Designing a nanobody against Sm D3

A methionine, with its flexible, sulfur-bearing side chain, marks a largely hydrophobic site on small nuclear ribonucleoprotein Sm D3 from Peronosporaceae. The binder is a nanobody, numbered sequentially along its chain like the target. All structures and outcomes here are predictions, untested by experiment.

Target sequence: VGIPTILLHDGEGTIVSIEMKTGETYRGLLDETEDNMNCVMRDAVRTDMNGNTTQVEQVYLRGSQILFIVFPD

Starting nanobody: QVQLQESGGGLVQPGGSLRLSCIASGRTSTIDAMGWFRQVPGKERTFVSGIVWDDGIMYYVNSVKGRFTISRDRAKNTVYLQMNSLKPEDTAVYYCAADDSVREKLYWGQGTQVTVSS

Backbone model:
Amino acid sequence: VGIPTILLHDGEGTIVSIEMKTGETYRGLLDETEDNMNCVMRDAVRTDMNGNTTQVEQVYLRGSQILFIVFPD
Amino acid sequence: QVQLQESGGGLVQPGGSLRLSCIASGRTSTIDAMGWFRQVPGKERTFVSGIVWDDGIMYYVNSVKGRFTISRDRAKNTVYLQMNSLKPEDTAVYYCAADDSVREKLYWGQGTQVTVSS
């Protein structure tokens, strides 16, 4: 089963925000998405539950751990 | 074949709320996502919000995040869009969409009008 086209097509190559089920948020370039909703983000800022930020050059996010994704208009 | 039926549109004042519903029927077993698009006359249909059917991952565009909430009821094959704090710029025809990546088919409803005006 593939990743649905209505959800993925406009987001690759844009700056998105992803909130994880564990509470941290990543904001950065959505580089790739996989059929199981795993995502690669580049040049991202990770914000933890306490508000602390960390720069991340690349992060692989597992789809099972994603709560929601926010796309630019 | 999949059929989508929207409901819940209408006329509301700025700041008001509406709840859209979309029920899917027919060959729905391979639908892997549902969502909402909107269209203003003379412009292209644009994405608003979507939800991955099995795991519930939610997608929003920035202009609606925090005001609109997508949800689904898998037992009823229904997706909902709760629209709060409505603004005149939200005025559009809202279309339900369902994606079946196994059959490589994208299905659309007939649309429901949302009008936000004083």

At the start, binder Met58, Tyr60 and Asn62 make backbone hydrogen bonds with the target strand from Leu67 to Phe71. CDR2 side chains meet target Met37, while CDR1 and CDR3 face the target's N-terminal segment around Pro4. Below, substituted residues always belong to the binder, and the residues they touch belong to the target.

1. The first round combines Val52→Ile, Asp55→Thr, Met58→Glu and Leu106→Glu. Val52 rests on target Met37, which Asp55 grazes; Met58 lies against Leu67 and Phe68, and Leu106 against Ile6. The variant ranks worse and is dropped. Ile52 still meets Met37 and Thr55 has no lasting partner. Glu58 keeps the backbone bonds but loses the packing, and Glu106 hardly reaches Ile6, suggesting that carboxylates suit these nonpolar surfaces poorly.

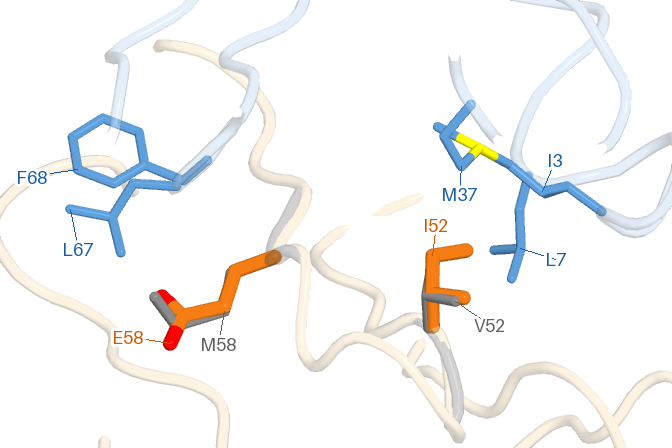
Met58→Glu and Val52→Ile near target Met37, Leu67 and Phe68, with old side chains gray, new ones orange and target residues blue. Dashes in these pictures mark polar contacts in a single prediction; a bond that most other predictions lack is treated as absent in the text.

2. Next come Asp32→Ser, Ala33→Leu and Gly35→Tyr in CDR1, with Ile51→Thr in CDR2. Asp32 contacts target Val1 and Pro4, and Ala33 contacts Pro4 and Leu7; Gly35 and Ile51 skim Ile6 and Leu7, respectively. The design comes out far behind the start in the prediction. No reliable pose emerges, so crowding by the larger residues at 33 and 35 is only a guess.

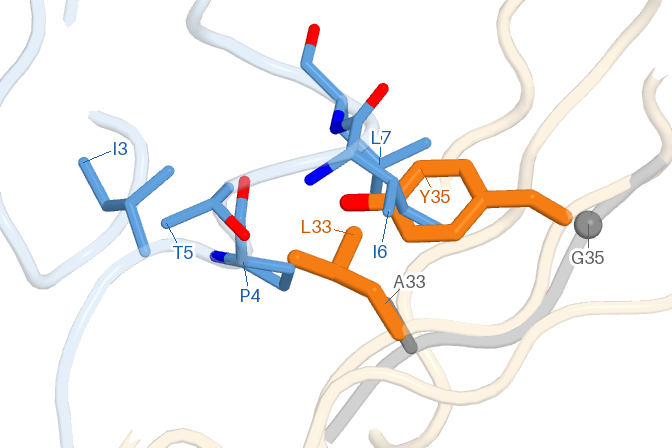
Ala33→Leu and Gly35→Tyr, laid onto the earlier pose beside target Ile3 to Leu7.

3. This round tries Gly35→Arg, Ile57→Tyr, Asp99→Pro and Leu106→Ser. Gly35 grazes target Ile6, Leu106 packs against it, and Ile57 meets Met37, Gly63 and Ile66. Asp99 lies along Pro4 to Ile6 and hydrogen-bonds to the Thr5 backbone. The modelled interface deteriorates sharply, and the starting design stays. The variant cannot be placed with confidence, and no single substitution can be blamed.

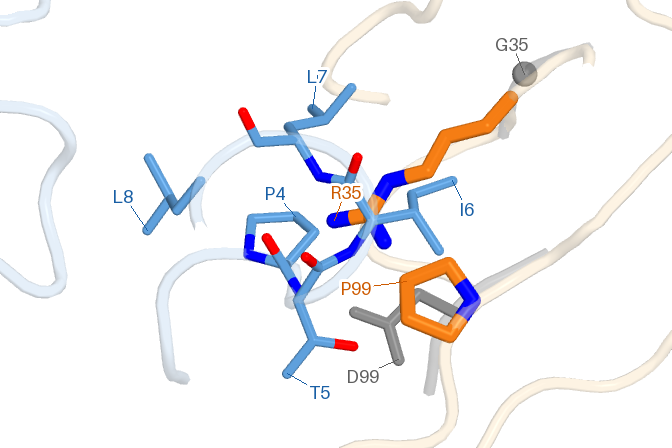
Asp99→Pro and Gly35→Arg, laid onto the earlier pose beside target Pro4 to Leu8.

4. Tyr59→Phe removes the hydroxyl from a CDR2 ring that sits among target Leu7, Met37, Ile69 and Phe71. The modelled interaction gets stronger, making this the best design so far. Phe59 keeps Met37, Ile69 and Phe71, and a wholly nonpolar ring probably suits these neighbours because it has no hydroxyl to strip of water.

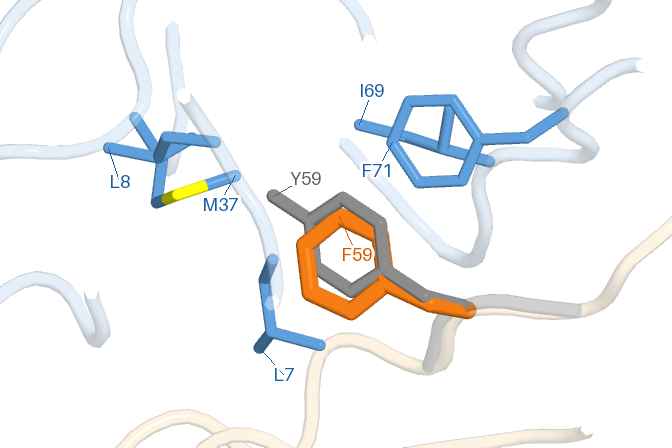
Tyr59→Phe among target Leu7, Met37, Ile69 and Phe71.

5. Phe59→Tyr returns the hydroxyl, alongside Ser29→Phe, Val52→Ser and Asp55→Ser. Of the four old residues, only Phe59 now touches the target steadily, at Met37, Ile69 and Phe71. The variant ranks about the same and is not kept. Tyr59 adds Pro4 and Leu7, Ser52 brushes Pro4, and the other two stay unengaged. The accompanying substitutions may offset the hydroxyl's cost, though the contacts do not settle this.

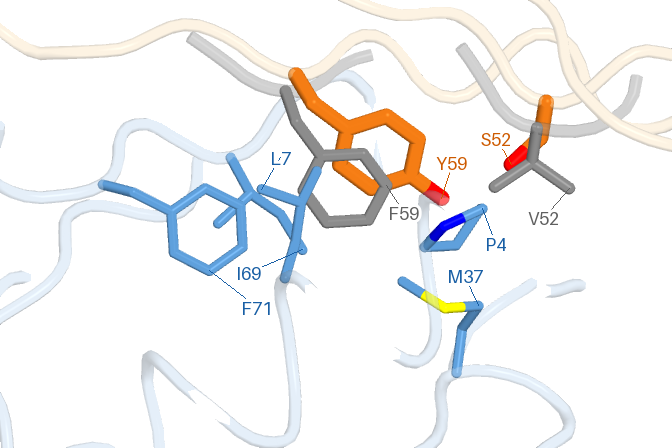
Phe59→Tyr and Val52→Ser with target Pro4, Leu7, Met37, Ile69 and Phe71.

6. Val52→Ile and Ile57→Phe enlarge two CDR2 side chains. Val52 has no steady partner, and Ile57 touches target Met37. The prediction comes out level, so the best design so far is unchanged. Ile52 reaches Pro4 and Phe57 spreads over Met37, Ile66 and Ile69, but binder Phe59 loses Met37 and Ile69. Gains and losses may simply cancel.

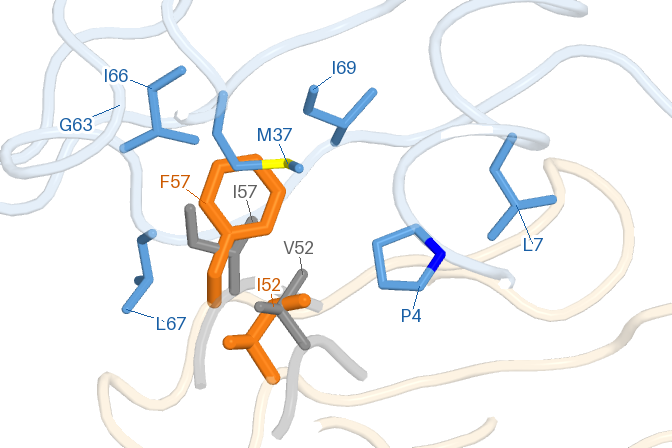
Ile57→Phe and Val52→Ile with target Pro4, Met37, Ile66 and Ile69.

7. Ile57→Phe is now made alone, replacing the branched side chain on target Met37. It ranks worse and is set aside. Phe57 again covers Met37, Ile66 and Ile69 while binder Phe59 gives up Met37 and Ile69, as though the rings compete for one surface. Comparison with round 6 indicates that Ile52 helps when Phe57 is present.

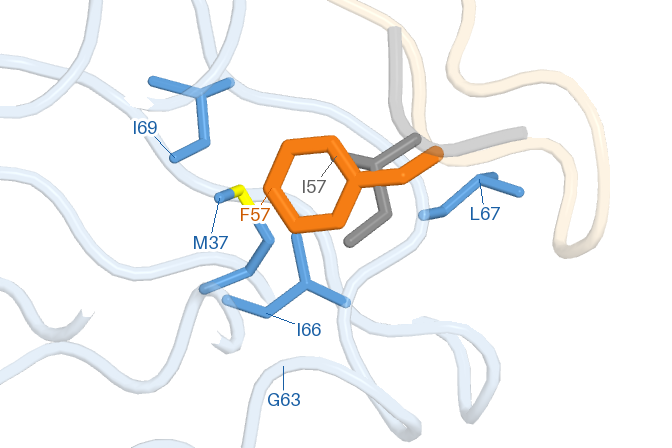
Ile57→Phe beside target Met37, Ile66 and Ile69.

8. Ile57→Thr and Phe59→His are joined by Asp99→Gly and Ser101→Thr in CDR3. Ile57 and Phe59 share target Met37, and Phe59 also meets Ile69 and Phe71; Asp99 just grazes Pro4, and Ser101 grazes Gly2. The modelled interaction gets much weaker, and nothing is kept. There is no dependable pose, but putting two polar residues on the hydrophobic patch is a plausible cause.

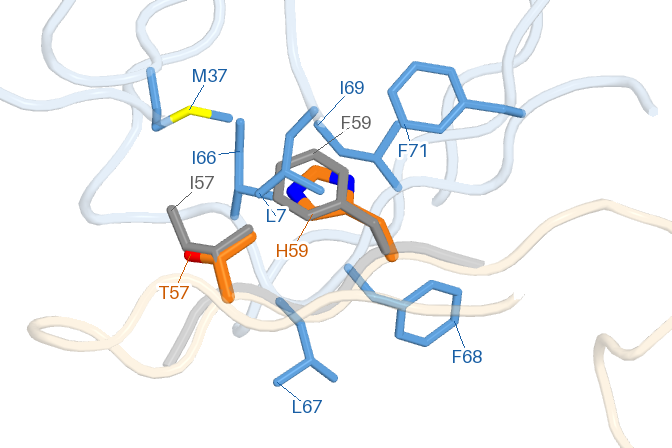
Phe59→His and Ile57→Thr, laid onto the earlier pose near target Met37, Ile69 and Phe71.

9. The substitutions here are Gly50→Pro, Ile57→Phe, Asp99→Asn and Leu106→Ser. Gly50 and Leu106 lack steady contacts, Ile57 rests on target Met37, and Asp99 skims Pro4. The variant ranks far worse and is discarded. Its pose is too uncertain to read; proline might distort the backbone leading into CDR2, but its effect is not isolated.

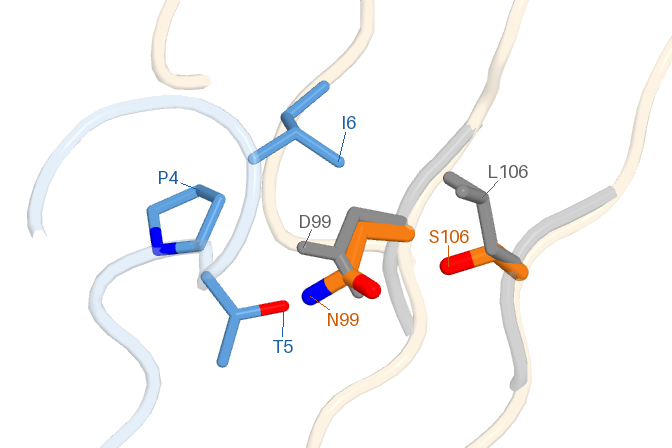
Asp99→Asn and Leu106→Ser, laid onto the earlier pose beside target Pro4, Thr5 and Ile6.

10. In CDR3, Asp99→Glu lengthens a side chain that grazes target Pro4, and Leu106→Pro replaces one with no lasting contact. The modelled interface holds about steady, and neither is adopted. Glu99 packs against Thr5 and hydrogen-bonds to the Ile6 backbone, while Pro106 stays unengaged. The new bond may only repay the cost of displacing water.

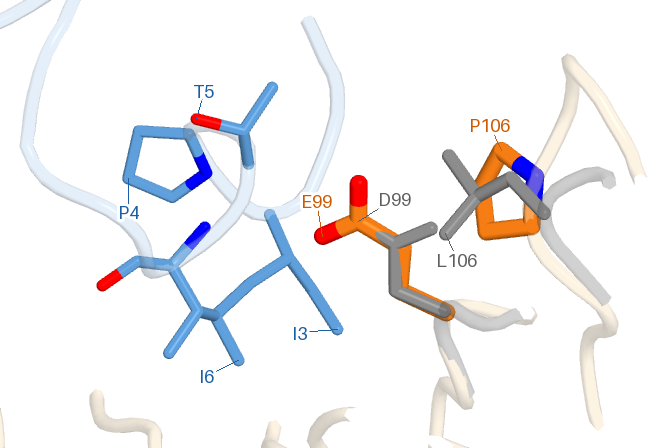
Asp99→Glu and Leu106→Pro beside target Ile3 to Ile6.

11. Phe59→Trp puts a larger ring against target Met37, Ile69 and Phe71. It comes out behind in the prediction, so Phe59 stays. Trp59 keeps those partners and adds Pro4 and Leu7, and binder Ile57 gains Gly63. These contacts do not explain the setback, though the bulky indole may fit with some strain.

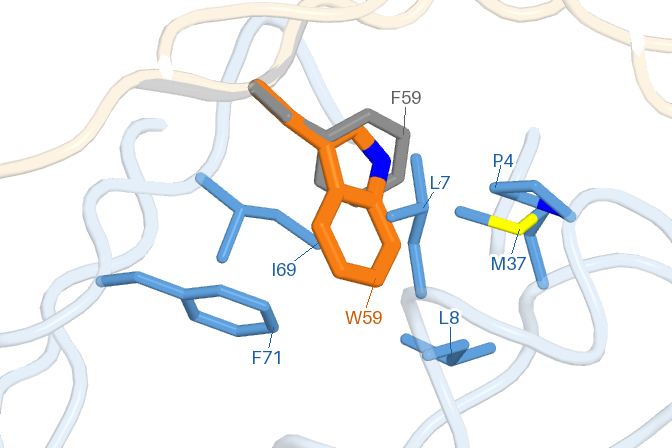
Phe59→Trp among target Pro4, Leu7, Met37, Ile69 and Phe71.

12. Leu106→Phe places an aromatic ring at a CDR3 position that currently has no steady partner. The ranking is essentially unchanged, and leucine is retained. Phe106 does reach target Ile3, but this contact near the chain's end apparently adds little.

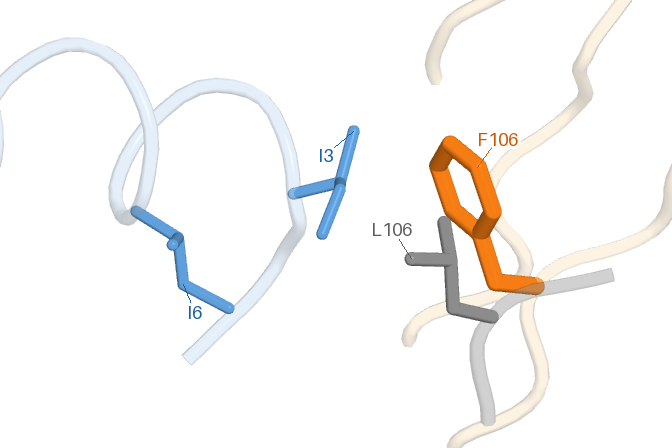
Leu106→Phe near target Ile3 and Ile6.

13. This round combines Asp32→Thr, Ile57→Met, Phe59→Val and Asp99→Asn. Asp32 is unengaged, Ile57 touches target Met37, Phe59 touches Met37, Ile69 and Phe71, and Asp99 brushes Pro4. The modelled interaction gets weaker, and the set is dropped. Thr32 remains free, Met57 covers Met37, Ile66 and Ile69, and Asn99 meets Gly2 and Ile3. Val59 touches only Leu7 and Phe71, so losing the ring may outweigh the gains elsewhere.

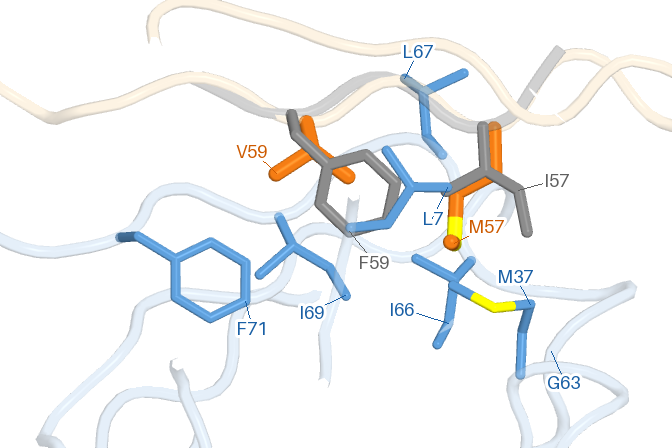
Phe59→Val and Ile57→Met with target Leu7, Met37, Ile66, Ile69 and Phe71.

14. Ile57→Tyr changes the residue on target Met37, while Leu106→Thr changes one without a steady contact. The pair ranks worse and is not carried forward. Tyr57 packs against Met37 and Gly63 and hydrogen-bonds to the Gly63 backbone; Thr106 finds no partner. The bond may not cover the cost of partly burying a hydroxyl, although Thr106 could also contribute.

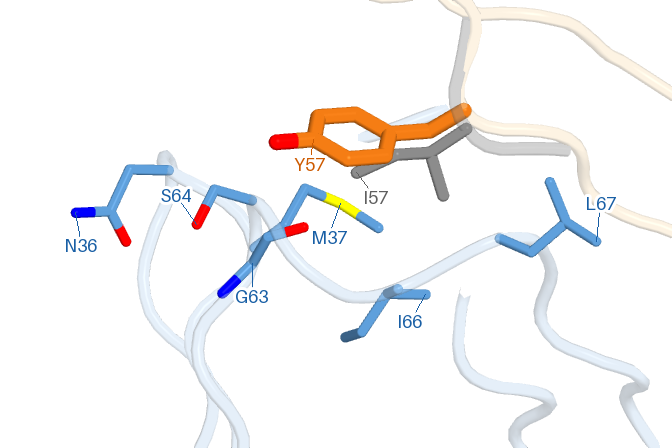
Ile57→Tyr beside target Met37, Gly63, Ser64 and Ile66.

15. Ala33→Ser and Val102→Pro now accompany Val52→Ile and Ile57→Phe. Ala33 sits on target Pro4 and Ile57 on Met37, while neither valine has a steady contact. The modelled interface improves, and all four enter the best design so far. Ser33 keeps Pro4, Ile52 bridges Pro4 and Met37, and Phe57 covers Met37, Ile66 and Ile69, taking the last from binder Phe59. Since the CDR2 pair was neutral in round 6, Ser33, Pro102 or both make the difference. Pro102 has no steady partner, so loop shape may be involved.

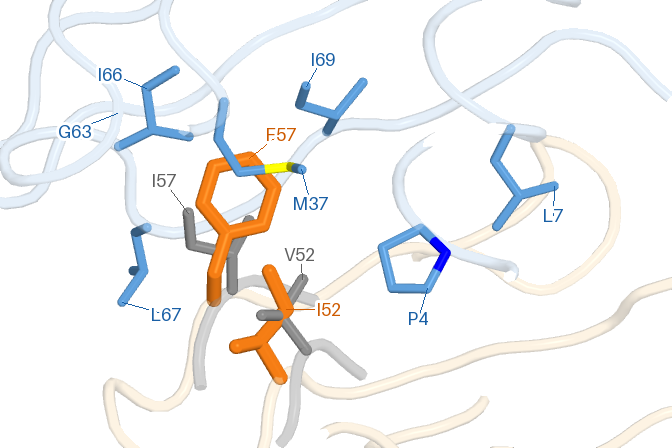
Ile57→Phe and Val52→Ile with target Pro4, Leu7, Met37, Ile66 and Ile69.

16. Phe57→Tyr adds a hydroxyl to the ring lying on target Met37, Ile66 and Ile69. The variant falls far behind in the prediction, and Phe57 stays. Tyr57 keeps Met37 and Ile66 but leaves Ile69, touching Gly63 and Ser64 and hydrogen-bonding to their backbones. Binder Phe59 regains Ile69 and loses Leu8. The hydroxyl seems to draw the ring toward polar partners at the expense of its hydrophobic fit, consistent with round 14.

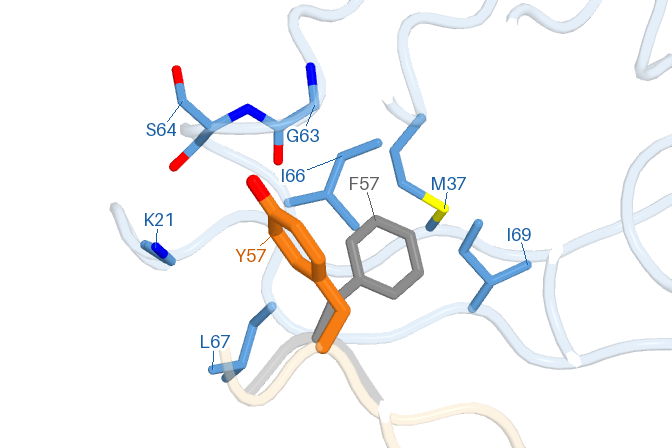
Phe57→Tyr beside target Met37, Gly63, Ser64, Ile66 and Ile69.

17. Asp55→Thr replaces a CDR2 residue that grazes target Lys21, and Glu104→Asp shortens an unengaged CDR3 side chain. The design ranks better and becomes the best design so far. Thr55 has no lasting contact, whereas Asp104 hydrogen-bonds to the backbone of target Val1. Securing the target's N-terminus is a plausible reason, but neither substitution is tested alone.

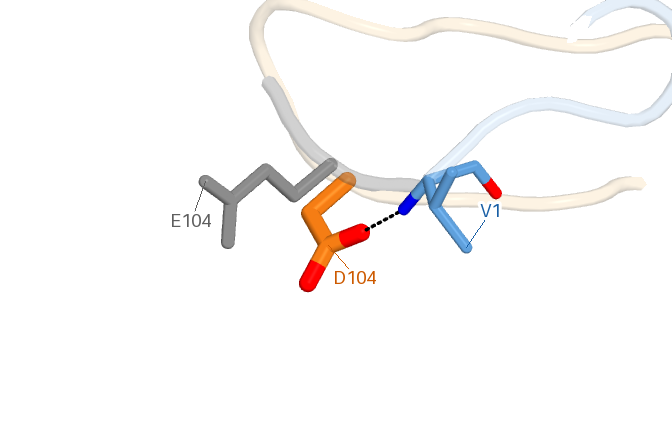
Glu104→Asp beside target Val1.

18. Phe57→Pro exchanges the aromatic ring on target Met37, Ile66 and Ile69 for a small, rigid one. The modelled interaction gets much weaker, and the substitution is rejected. Pro57 holds only Met37, although binder Phe59 picks up Met37 and Ile69. Lost packing probably matters, and proline may also strain the backbone beside the strand pairing at binder Met58.

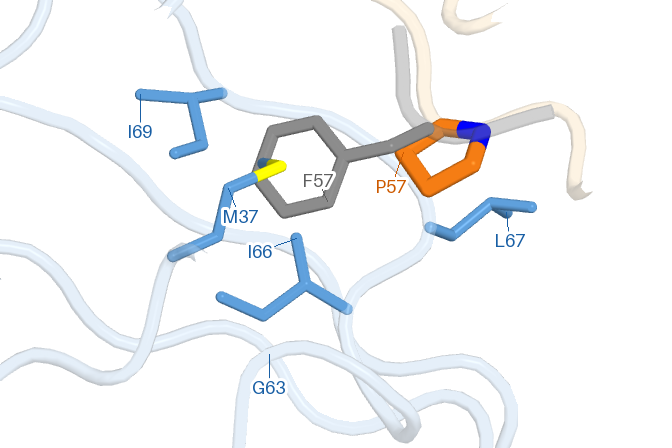
Phe57→Pro beside target Met37, Ile66 and Ile69.

The best design overall is that of round 17, carrying Ala33→Ser, Val52→Ile, Asp55→Thr, Ile57→Phe, Tyr59→Phe, Val102→Pro and Glu104→Asp. It ranks far better than the start, and its interface is predicted with confidence.

Final nanobody: QVQLQESGGGLVQPGGSLRLSCIASGRTSTIDSMGWFRQVPGKERTFVSGIIWDTGFMFYVNSVKGRFTISRDRAKNTVYLQMNSLKPEDTAVYYCAADDSPRDKLYWGQGTQVTVSS

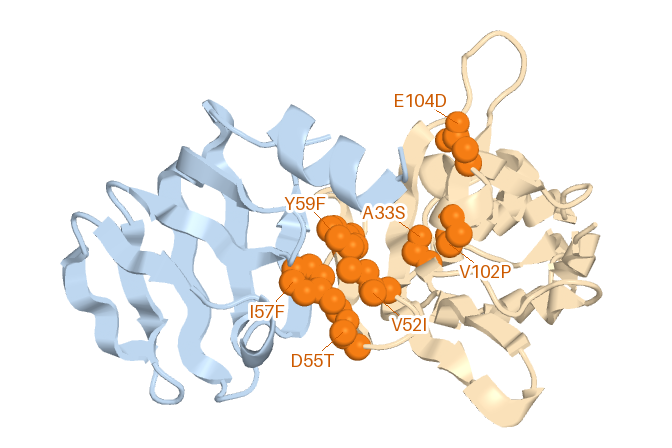
The final complex, with the target pale blue, the binder pale orange and side chains that differ from the start as orange spheres.

The predictions favor a binder that pairs with the target's strand and covers the hydrophobic patch beside it. Binder Met58, Tyr60 and Asn62 supply the backbone bonds, with Met58 also packing against target Leu67 and Phe68. Binder Ser63 bonds to target Asp73, and binder Lys65 lies on target Phe68 and Val70. In CDR3, Asp99 and Asp104 offer carboxylates to the target's N-terminal backbone, while position 106 tolerates some variety.

On the patch, the favored side chains are nonpolar and fit as a group: binder Ile52 between target Pro4 and Met37, Phe57 over Met37, Ile66 and Ile69, and Phe59 against Pro4, Leu7 and Phe71. Phe57 comes out ahead of isoleucine only in the set with Ser33, Ile52 and Pro102. The predictions argue against tyrosine or proline at 57 and tryptophan at 59. Less certainly, because these come only in combinations, they disfavor glutamate at 58, valine or histidine at 59, and bulky residues at 35. Extra contacts or hydrogen bonds do not by themselves improve the modelled interface.